Fitting a nanobody to a Pseudomonas DUF3077 protein

A helical surface that mixes hydrocarbon with charge poses an awkward chemical problem. A binder has to cover the greasy side chains closely while leaving the neighboring polar groups either a partner or access to water. The target here, a DUF3077 domain-containing protein from Pseudomonas, offers such a surface alongside a flexible-looking N-terminal loop.

Target sequence: MKKLVPDPPHIASYLTISPTLTREEAMASAVEVATAISDVLDVYFKTEPGAYRDRLFTASDYLGQLACALLEHKPGAQP

Starting nanobody: DVQLVESGGGLVQPGGSLRLSCAASESIMRSPTMAWYRQGPGEQRELVAVIIGPAITNYADSVKGRFTISRDNAKNMVYLLMSNLRPEDTAVYYCNRLNKEPWGQGTQVTVSS

In silico complex, binder last:
Amino acid sequence: MKKLVPDPPHIASYLTISPTLTREEAMASAVEVATAISDVLDVYFKTEPGAYRDRLFTASDYLGQLACALLEHKPGAQP
Amino acid sequence: DVQLVESGGGLVQPGGSLRLSCAASESIMRSPTMAWYRQGPGEQRELVAVIIGPAITNYADSVKGRFTISRDNAKNMVYLLMSNLRPEDTAVYYCNRLNKEPWGQGTQVTVSS
Repeated sequence: MKKLVPDPPHIASYLTISPTLTREEAMASAVEVATAISDVLDVYFKTEPGAYRDRLFTASDYLGQLACALLEHKPGAQP
Repeated sequence: DVQLVESGGGLVQPGGSLRLSCAASESIMRSPTMAWYRQGPGEQRELVAVIIGPAITNYADSVKGRFTISRDNAKNMVYLLMSNLRPEDTAVYYCNRLNKEPWGQGTQVTVSS
């Protein structure tokens, strides 16, 4: 099987969640990100096989990394 | 370096159920995205179910309502619970992260009356 799409960069290597973000704010943001993921995947299943569809799946993975970071956020943690 | 091992396939009658399991390396399970694909004879491998993080899931229309993907990161396992199986579900099933190497051997599911 040939590789279809290059691996996405690991977003945790480039970004951190603000230590001033509250747990409530992080959870609200995670819901918004999860909604975006759902929309991207819905479009994926309606798109023809090919590079565009592969990039949609990769985009959902980037958003997934963000959502996981938001869900794991602990308020007041300092860098 | 063991990467992906699928299991749980078999021969089942239409309307039956199977639970597929995928044992994946810790490095693969660090991916937020895990998915199940299937490939029927002479067909391209297609995505049928995806899970992102602990609970964000989506499915191909052909399996929605019948298949459930889940994951257990503590055990490095991904599952596909398949119910109300149809002959059209006959395929080799693979787990993977983003349609990329490495691939496992897959597990054969055969649904026939």

All structures and effects on binding described here are computed, not measured. Residues are numbered sequentially along each chain, without a standard antibody scheme. Substitutions are always in the nanobody, and each variant is built on and compared with the incumbent, the best design so far.

In the starting model, all three binding loops (the CDRs) touch the target. Framework residue Leu47 also lies against the target's Tyr44, Phe45 and Phe57, while Lys100 of CDR3 forms a salt bridge with target Asp7.

Problem: Does Thr33Ser give the target a stronger partner than the starting design?

Solution: No, a weaker one is predicted. Thr33, in CDR1, rests on target Phe57 and hydrogen bonds to target Asp61. Serine keeps the hydroxyl but lacks the methyl group, which may be needed for packing. The variant cannot be placed reliably on the target, so that remains an inference. The starting design stays.

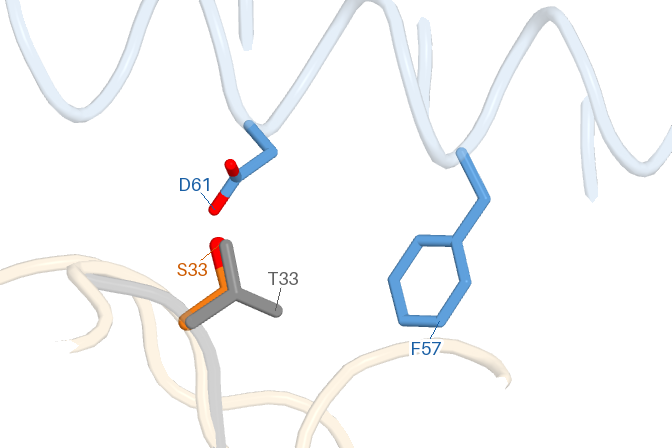
Thr33Ser near target Phe57 and Asp61, with the variant overlaid on the earlier pose, the old side chain gray, the new one orange and target residues blue. These views use one predicted model apiece and draw its polar contacts as dashes; some don't hold up in repeat predictions, and the text doesn't count them.

Problem: What is the expected effect of Asn99Asp?

Solution: Binding is likely improved. This CDR3 position makes no consistent contact with the target as either residue, so the contacts do not explain the gain. The substitution adds a negative charge with almost no change in shape, and it is carried forward.

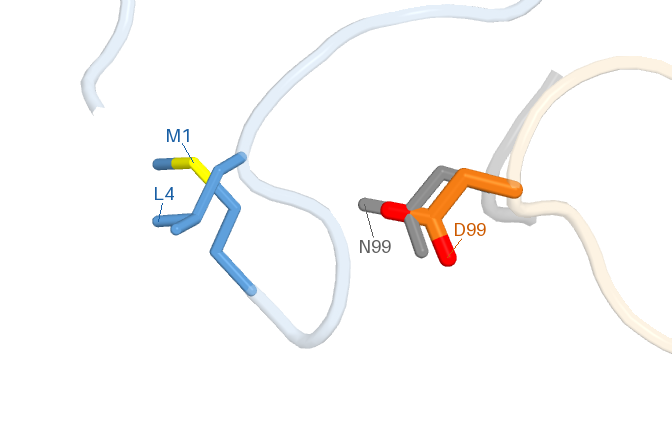
Asn99Asp with target Met1 and Leu4.

Problem: Is Pro32Phe harmful or helpful?

Solution: Helpful, according to the model. Pro32 of CDR1 touches target Gly64 and Gln65, whereas phenylalanine spreads across Ala34, Ile37, Gly64, Ala67, Cys68 and Leu71. Glycine and alanine leave room on a helix surface, and a broad nonpolar ring plausibly fills it.

The pose also shifts. The nanobody's Thr33 trades target Phe57 and Asp61 for Ile37, its Ile52 reaches target Ala34, and its Tyr37 meets target Phe57 as Val50 leaves it. Phe32 joins the incumbent.

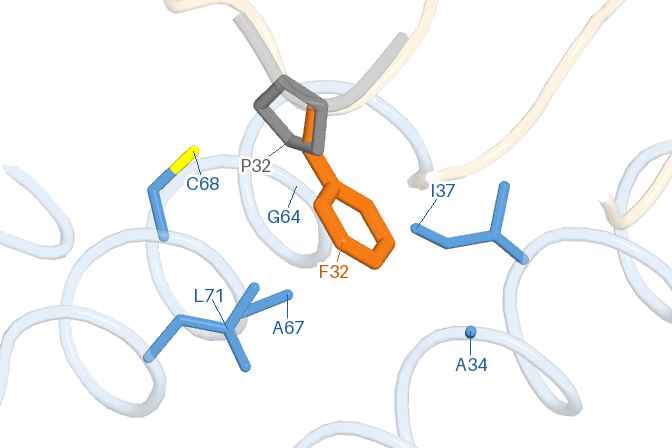
Pro32Phe among target Ala34, Ile37, Gly64, Ala67, Cys68 and Leu71, with the old binder overlaid on the new pose.

Problem: Does Ile52Val/Tyr59Ile make a stronger partner?

Solution: No, the prediction is a much weaker one. Both positions are in CDR2, where Ile52 packs against target Ala34, Ile37 and Ser38, and Tyr59 only grazes target Phe45. Valine may be too short to fill the same space, but no dependable pose emerges and either substitution could be responsible. Neither is kept.

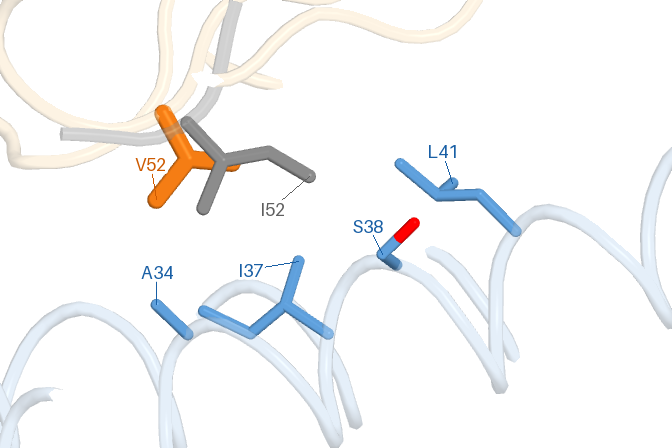
Ile52Val beside target Ala34, Ile37, Ser38 and Leu41, with the variant overlaid on the earlier pose.

Problem: How is Ile52Ala/Leu98Asp expected to compare with the incumbent?

Solution: Binding is likely to be severely impaired. Alanine removes most of the side chain that covers target Ala34, Ile37 and Ser38, while aspartate puts a charge where Leu98 of CDR3 meets target Phe57. Either could spoil a nonpolar contact. The model finds no convincing arrangement, and the pair is dropped.

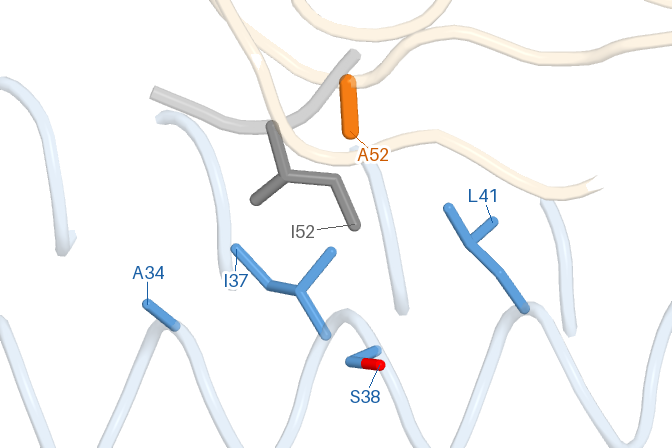
Ile52Ala beside target Ala34, Ile37, Ser38 and Leu41.

Problem: Does Tyr59Met/Leu98Phe hurt or help?

Solution: It appears to help predicted binding. Met59 brushes target Phe45 just as tyrosine does, while Phe98 extends leucine's contact with target Phe57 to Ser60 and Asp61. That wider coverage makes Phe98 the more natural explanation, though the two are not tested separately.

Elsewhere, the nanobody's Asn58 gains target Leu41, and its Lys64 comes near the like charge of target Lys46. Its Phe32, Thr33 and Tyr37 lose packing on target Cys68, Ile37 and Phe57, respectively. Both substitutions are retained.

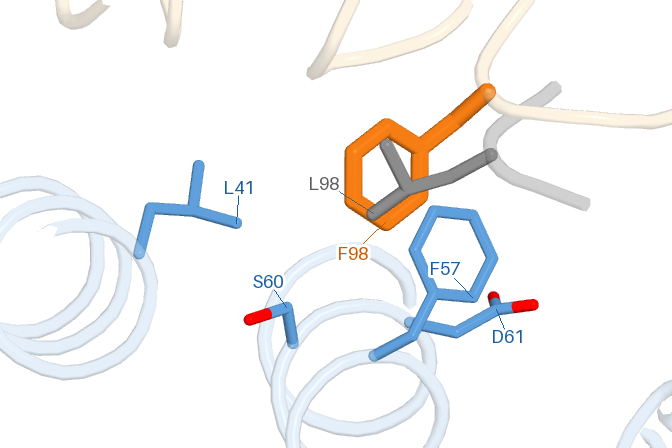
Leu98Phe with target Leu41, Phe57, Ser60 and Asp61.

Problem: Would Val50Tyr give the target a stronger partner?

Solution: No, a far weaker one is expected. Val50 in CDR2 sits against target Leu41, between the patches covered by the nanobody's Leu47 and Ile52. A much larger ring with a polar tip probably does not fit here, although the variant yields no trustworthy pose in which to check. Valine stays.

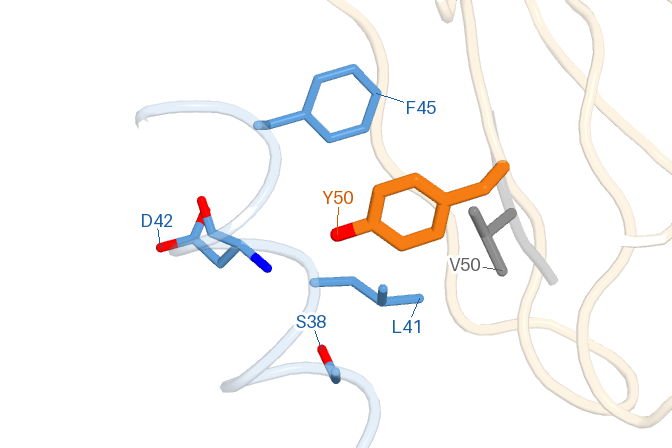
Val50Tyr near target Ser38, Leu41, Asp42 and Phe45.

Problem: What binding outcome is expected from Met34Leu?

Solution: It is likely impaired. Neither residue at this CDR1 position keeps a contact with the target, so the interface offers no direct explanation. This position usually points into a nanobody's core, where a branched side chain might alter how the loop is supported. Met34 remains.

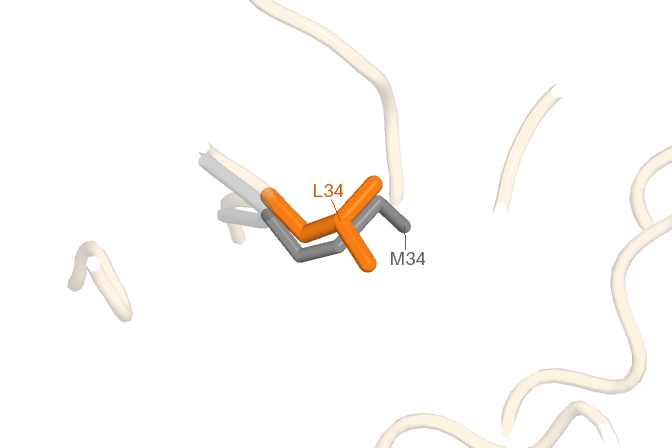
Met34Leu, with no target residue close enough to be drawn.

Problem: Is Met59Ile/Phe98Thr harmful or helpful?

Solution: Very harmful, the calculation suggests. Met59 has only a glancing contact with target Phe45, but Phe98 covers target Phe57, Ser60 and Asp61, an area that small, polar threonine could hardly span. No reliable pose results. Isoleucine at 59 has now appeared in two strongly disfavored pairs, so it cannot be cleared either. The incumbent holds.

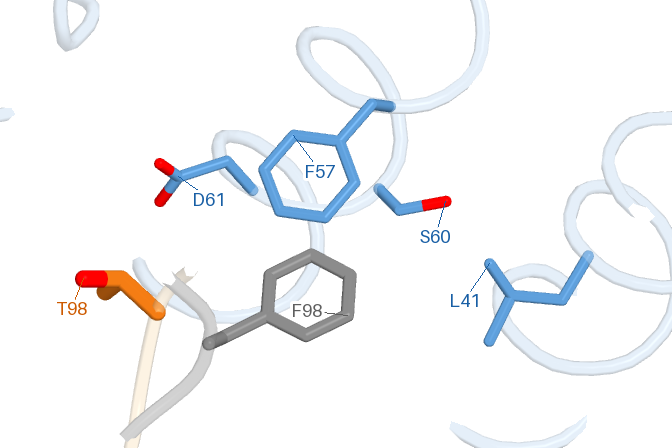
Phe98Thr with target Leu41, Phe57, Ser60 and Asp61, the variant overlaid on the earlier pose.

Problem: Does Phe32Met make a stronger partner?

Solution: No, it is predicted to make a much weaker one. Phe32 bridges target Ala34 and Ile37 on one side and Gly64, Ala67 and Leu71 on the other. With methionine, the model cannot settle on a pose. Both side chains are nonpolar, which suggests that the ring's breadth and rigidity matter too. Phe32 is kept.

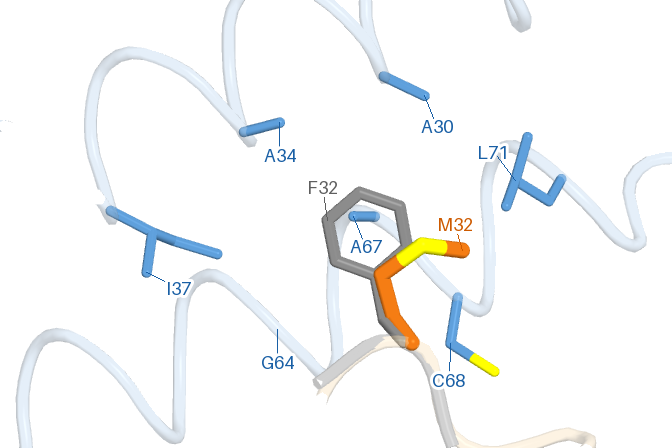
Phe32Met near target Ala34, Ile37, Gly64, Ala67 and Leu71, with the variant overlaid on the earlier pose.

Problem: How is Thr33Ser/Asp99Gly expected to fare?

Solution: Binding is likely impaired. Position 33 just skims target Ile37 with either residue. Asp99, which by now packs against target Phe57, gives way to a glycine that hardly reaches it and may loosen CDR3. The nanobody's Phe32 gains target Cys68, and its Ile52 and Phe98 gain target Leu41, evidently without compensating. Ser33 is also disfavored alone in the starting design, so the loss cannot be pinned on glycine. Both are discarded.

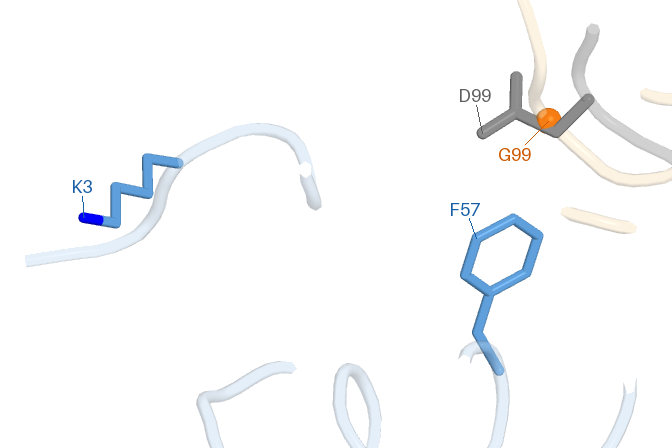
Asp99Gly beside target Lys3 and Phe57.

Problem: Does Phe32Ser hurt or help?

Solution: It hurts predicted binding considerably. Serine gives up the ring's whole patch and touches only target Gln65. The pose shifts, and although Leu47 gains target Phe57, Ile52 loses target Ala34 and Ser38, and Asn58 loses a hydrogen bond to Ser38. The ring thus seems to help position CDR2 as well, and it stays.

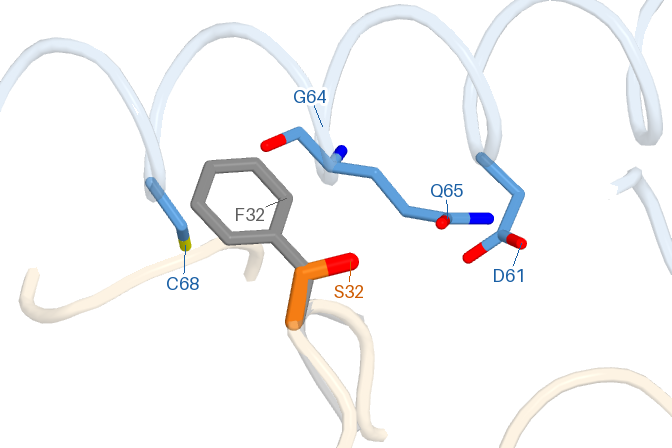
Phe32Ser near target Asp61, Gly64, Gln65 and Cys68, with the old binder overlaid on the new pose.

Problem: Does the target get a stronger partner from Thr33Leu/Pro54Asp?

Solution: Yes, a stronger one is predicted. Where threonine only skims target Ile37, Leu33 packs against both Ile37 and Gly64, extending the nonpolar surface beside Phe32. Position 54 in CDR2 has no lasting target contact before or after. In the framework, Arg45 gains target Met1 and Leu47 gains target Phe57. Leucine offers the visible explanation, but an indirect contribution from Asp54 is possible. Both enter the incumbent.

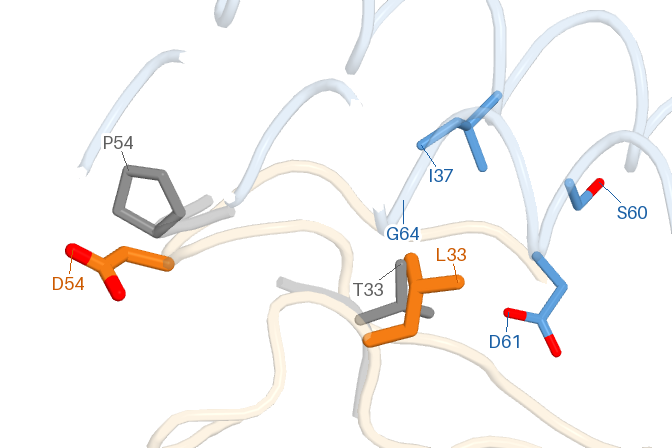
Thr33Leu/Pro54Asp, with target Ile37, Ser60, Asp61 and Gly64 drawn.

Problem: What is the expected outcome of Phe32Met/Asn58Asp?

Solution: Binding is likely much impaired. Met32 keeps target Gly64, Ala67 and Leu71 but lets go of Ala34 and Ile37. Asn58, in CDR2, hydrogen bonds to target Ser38 and Asp42 and packs against Leu41 and Phe45. Aspartate keeps Phe45 and bonds to the backbone of Asp42, but loses Ser38 and Leu41 and puts two negative charges close together.

The nanobody's Arg45 and Ile56 also lose contacts, while its Tyr37 and Phe98 gain some. Since Phe32Met is already costly alone, the share due to charge repulsion is uncertain. Neither substitution is adopted.

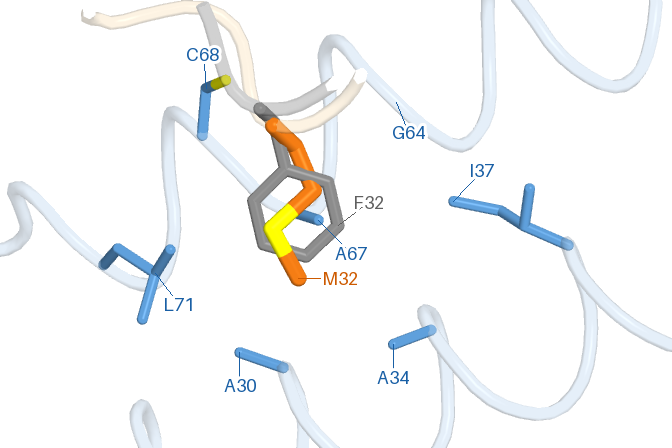
Phe32Met near target Ala34, Ile37, Gly64, Ala67 and Leu71.

Problem: Is Asn58Tyr harmful or helpful?

Solution: Very harmful, by prediction. Tyrosine packs against target Leu41, Asp42 and Phe45 but makes none of asparagine's hydrogen bonds to Ser38 and Asp42. The loss comes even though Ile52 and Phe98 gain target Leu41 and the nanobody's Lys64 moves away from target Lys46. A compact amide that both donates and accepts hydrogen bonds seems to suit this spot, and Asn58 stays.

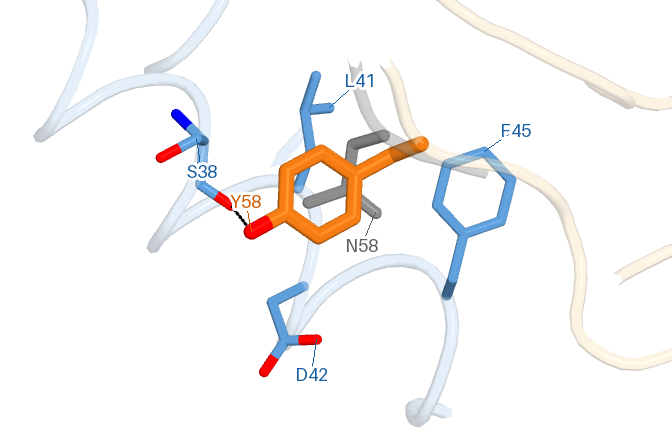
Asn58Tyr with target Ser38, Leu41, Asp42 and Phe45.

Problem: Would Phe32His make a stronger partner?

Solution: No, a far weaker one in the model. Histidine keeps target Ala67 and Leu71 and picks up Cys68, but loses Ala34, Ile37 and Gly64. The nanobody's Leu47 also loses target Phe57. The smaller, more polar ring apparently covers only one side of the patch, and it is not adopted.

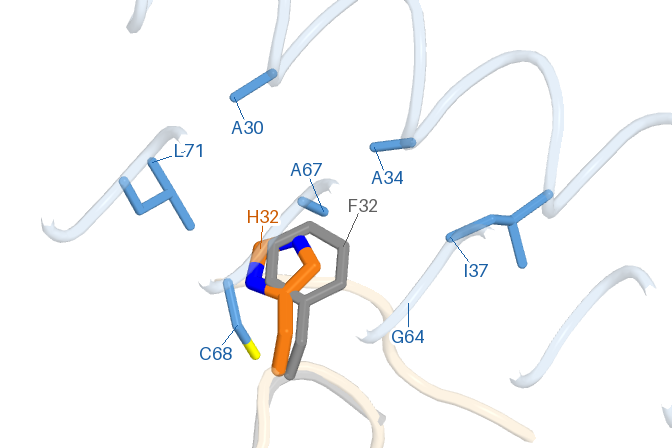
Phe32His near target Ala34, Ile37, Gly64, Ala67, Cys68 and Leu71.

The best design overall is therefore the Thr33Leu/Pro54Asp variant, which carries Pro32Phe/Thr33Leu/Pro54Asp/Tyr59Met/Leu98Phe/Asn99Asp relative to the start. Its interface is modelled with confidence, and its predicted binding is far better than the starting nanobody's.

Final nanobody: DVQLVESGGGLVQPGGSLRLSCAASESIMRSFLMAWYRQGPGEQRELVAVIIGDAITNMADSVKGRFTISRDNAKNMVYLLMSNLRPEDTAVYYCNRFDKEPWGQGTQVTVSS

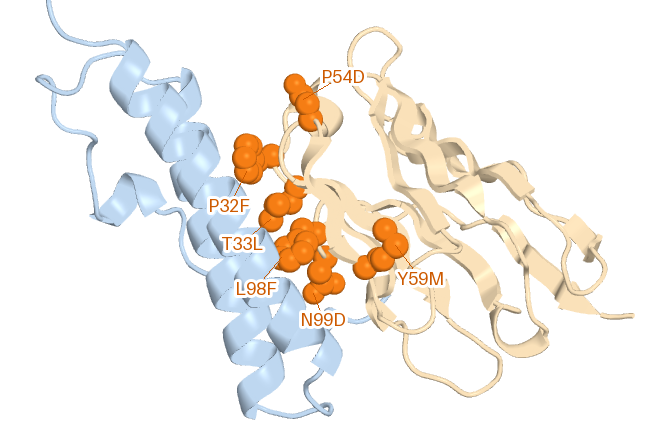
The final complex, with the target pale blue, the binder pale orange and side chains that differ from the start as orange spheres.

Against this target, the predictions favor nonpolar side chains sized to each patch. The clearest case is phenylalanine at binder position 32, spanning target Ala34, Ile37, Gly64, Ala67 and Leu71, where methionine, serine and histidine all fall far short. Compact Val50 suits target Leu41, and Leu47 covers the target's aromatic cluster. Leu33 and Ile52 against target Ile37, and Phe98 against target Phe57, are also favored, though that evidence comes from paired substitutions.

The polar positions call for matched partners. Asn58 supplies hydrogen bonds to target Ser38 and Asp42. In the final model, Asp99 forms a salt bridge with target Lys3 and hydrogen bonds to the N-terminal loop's backbone, while Lys100 pairs with target Asp7 and Asp61.

The predictions argue against tyrosine at binder positions 50 or 58, serine at 33 and leucine at 34. More tentatively, they discourage shortening Ile52, putting a small polar residue at 98, or placing a negative charge beside the target's Asp42.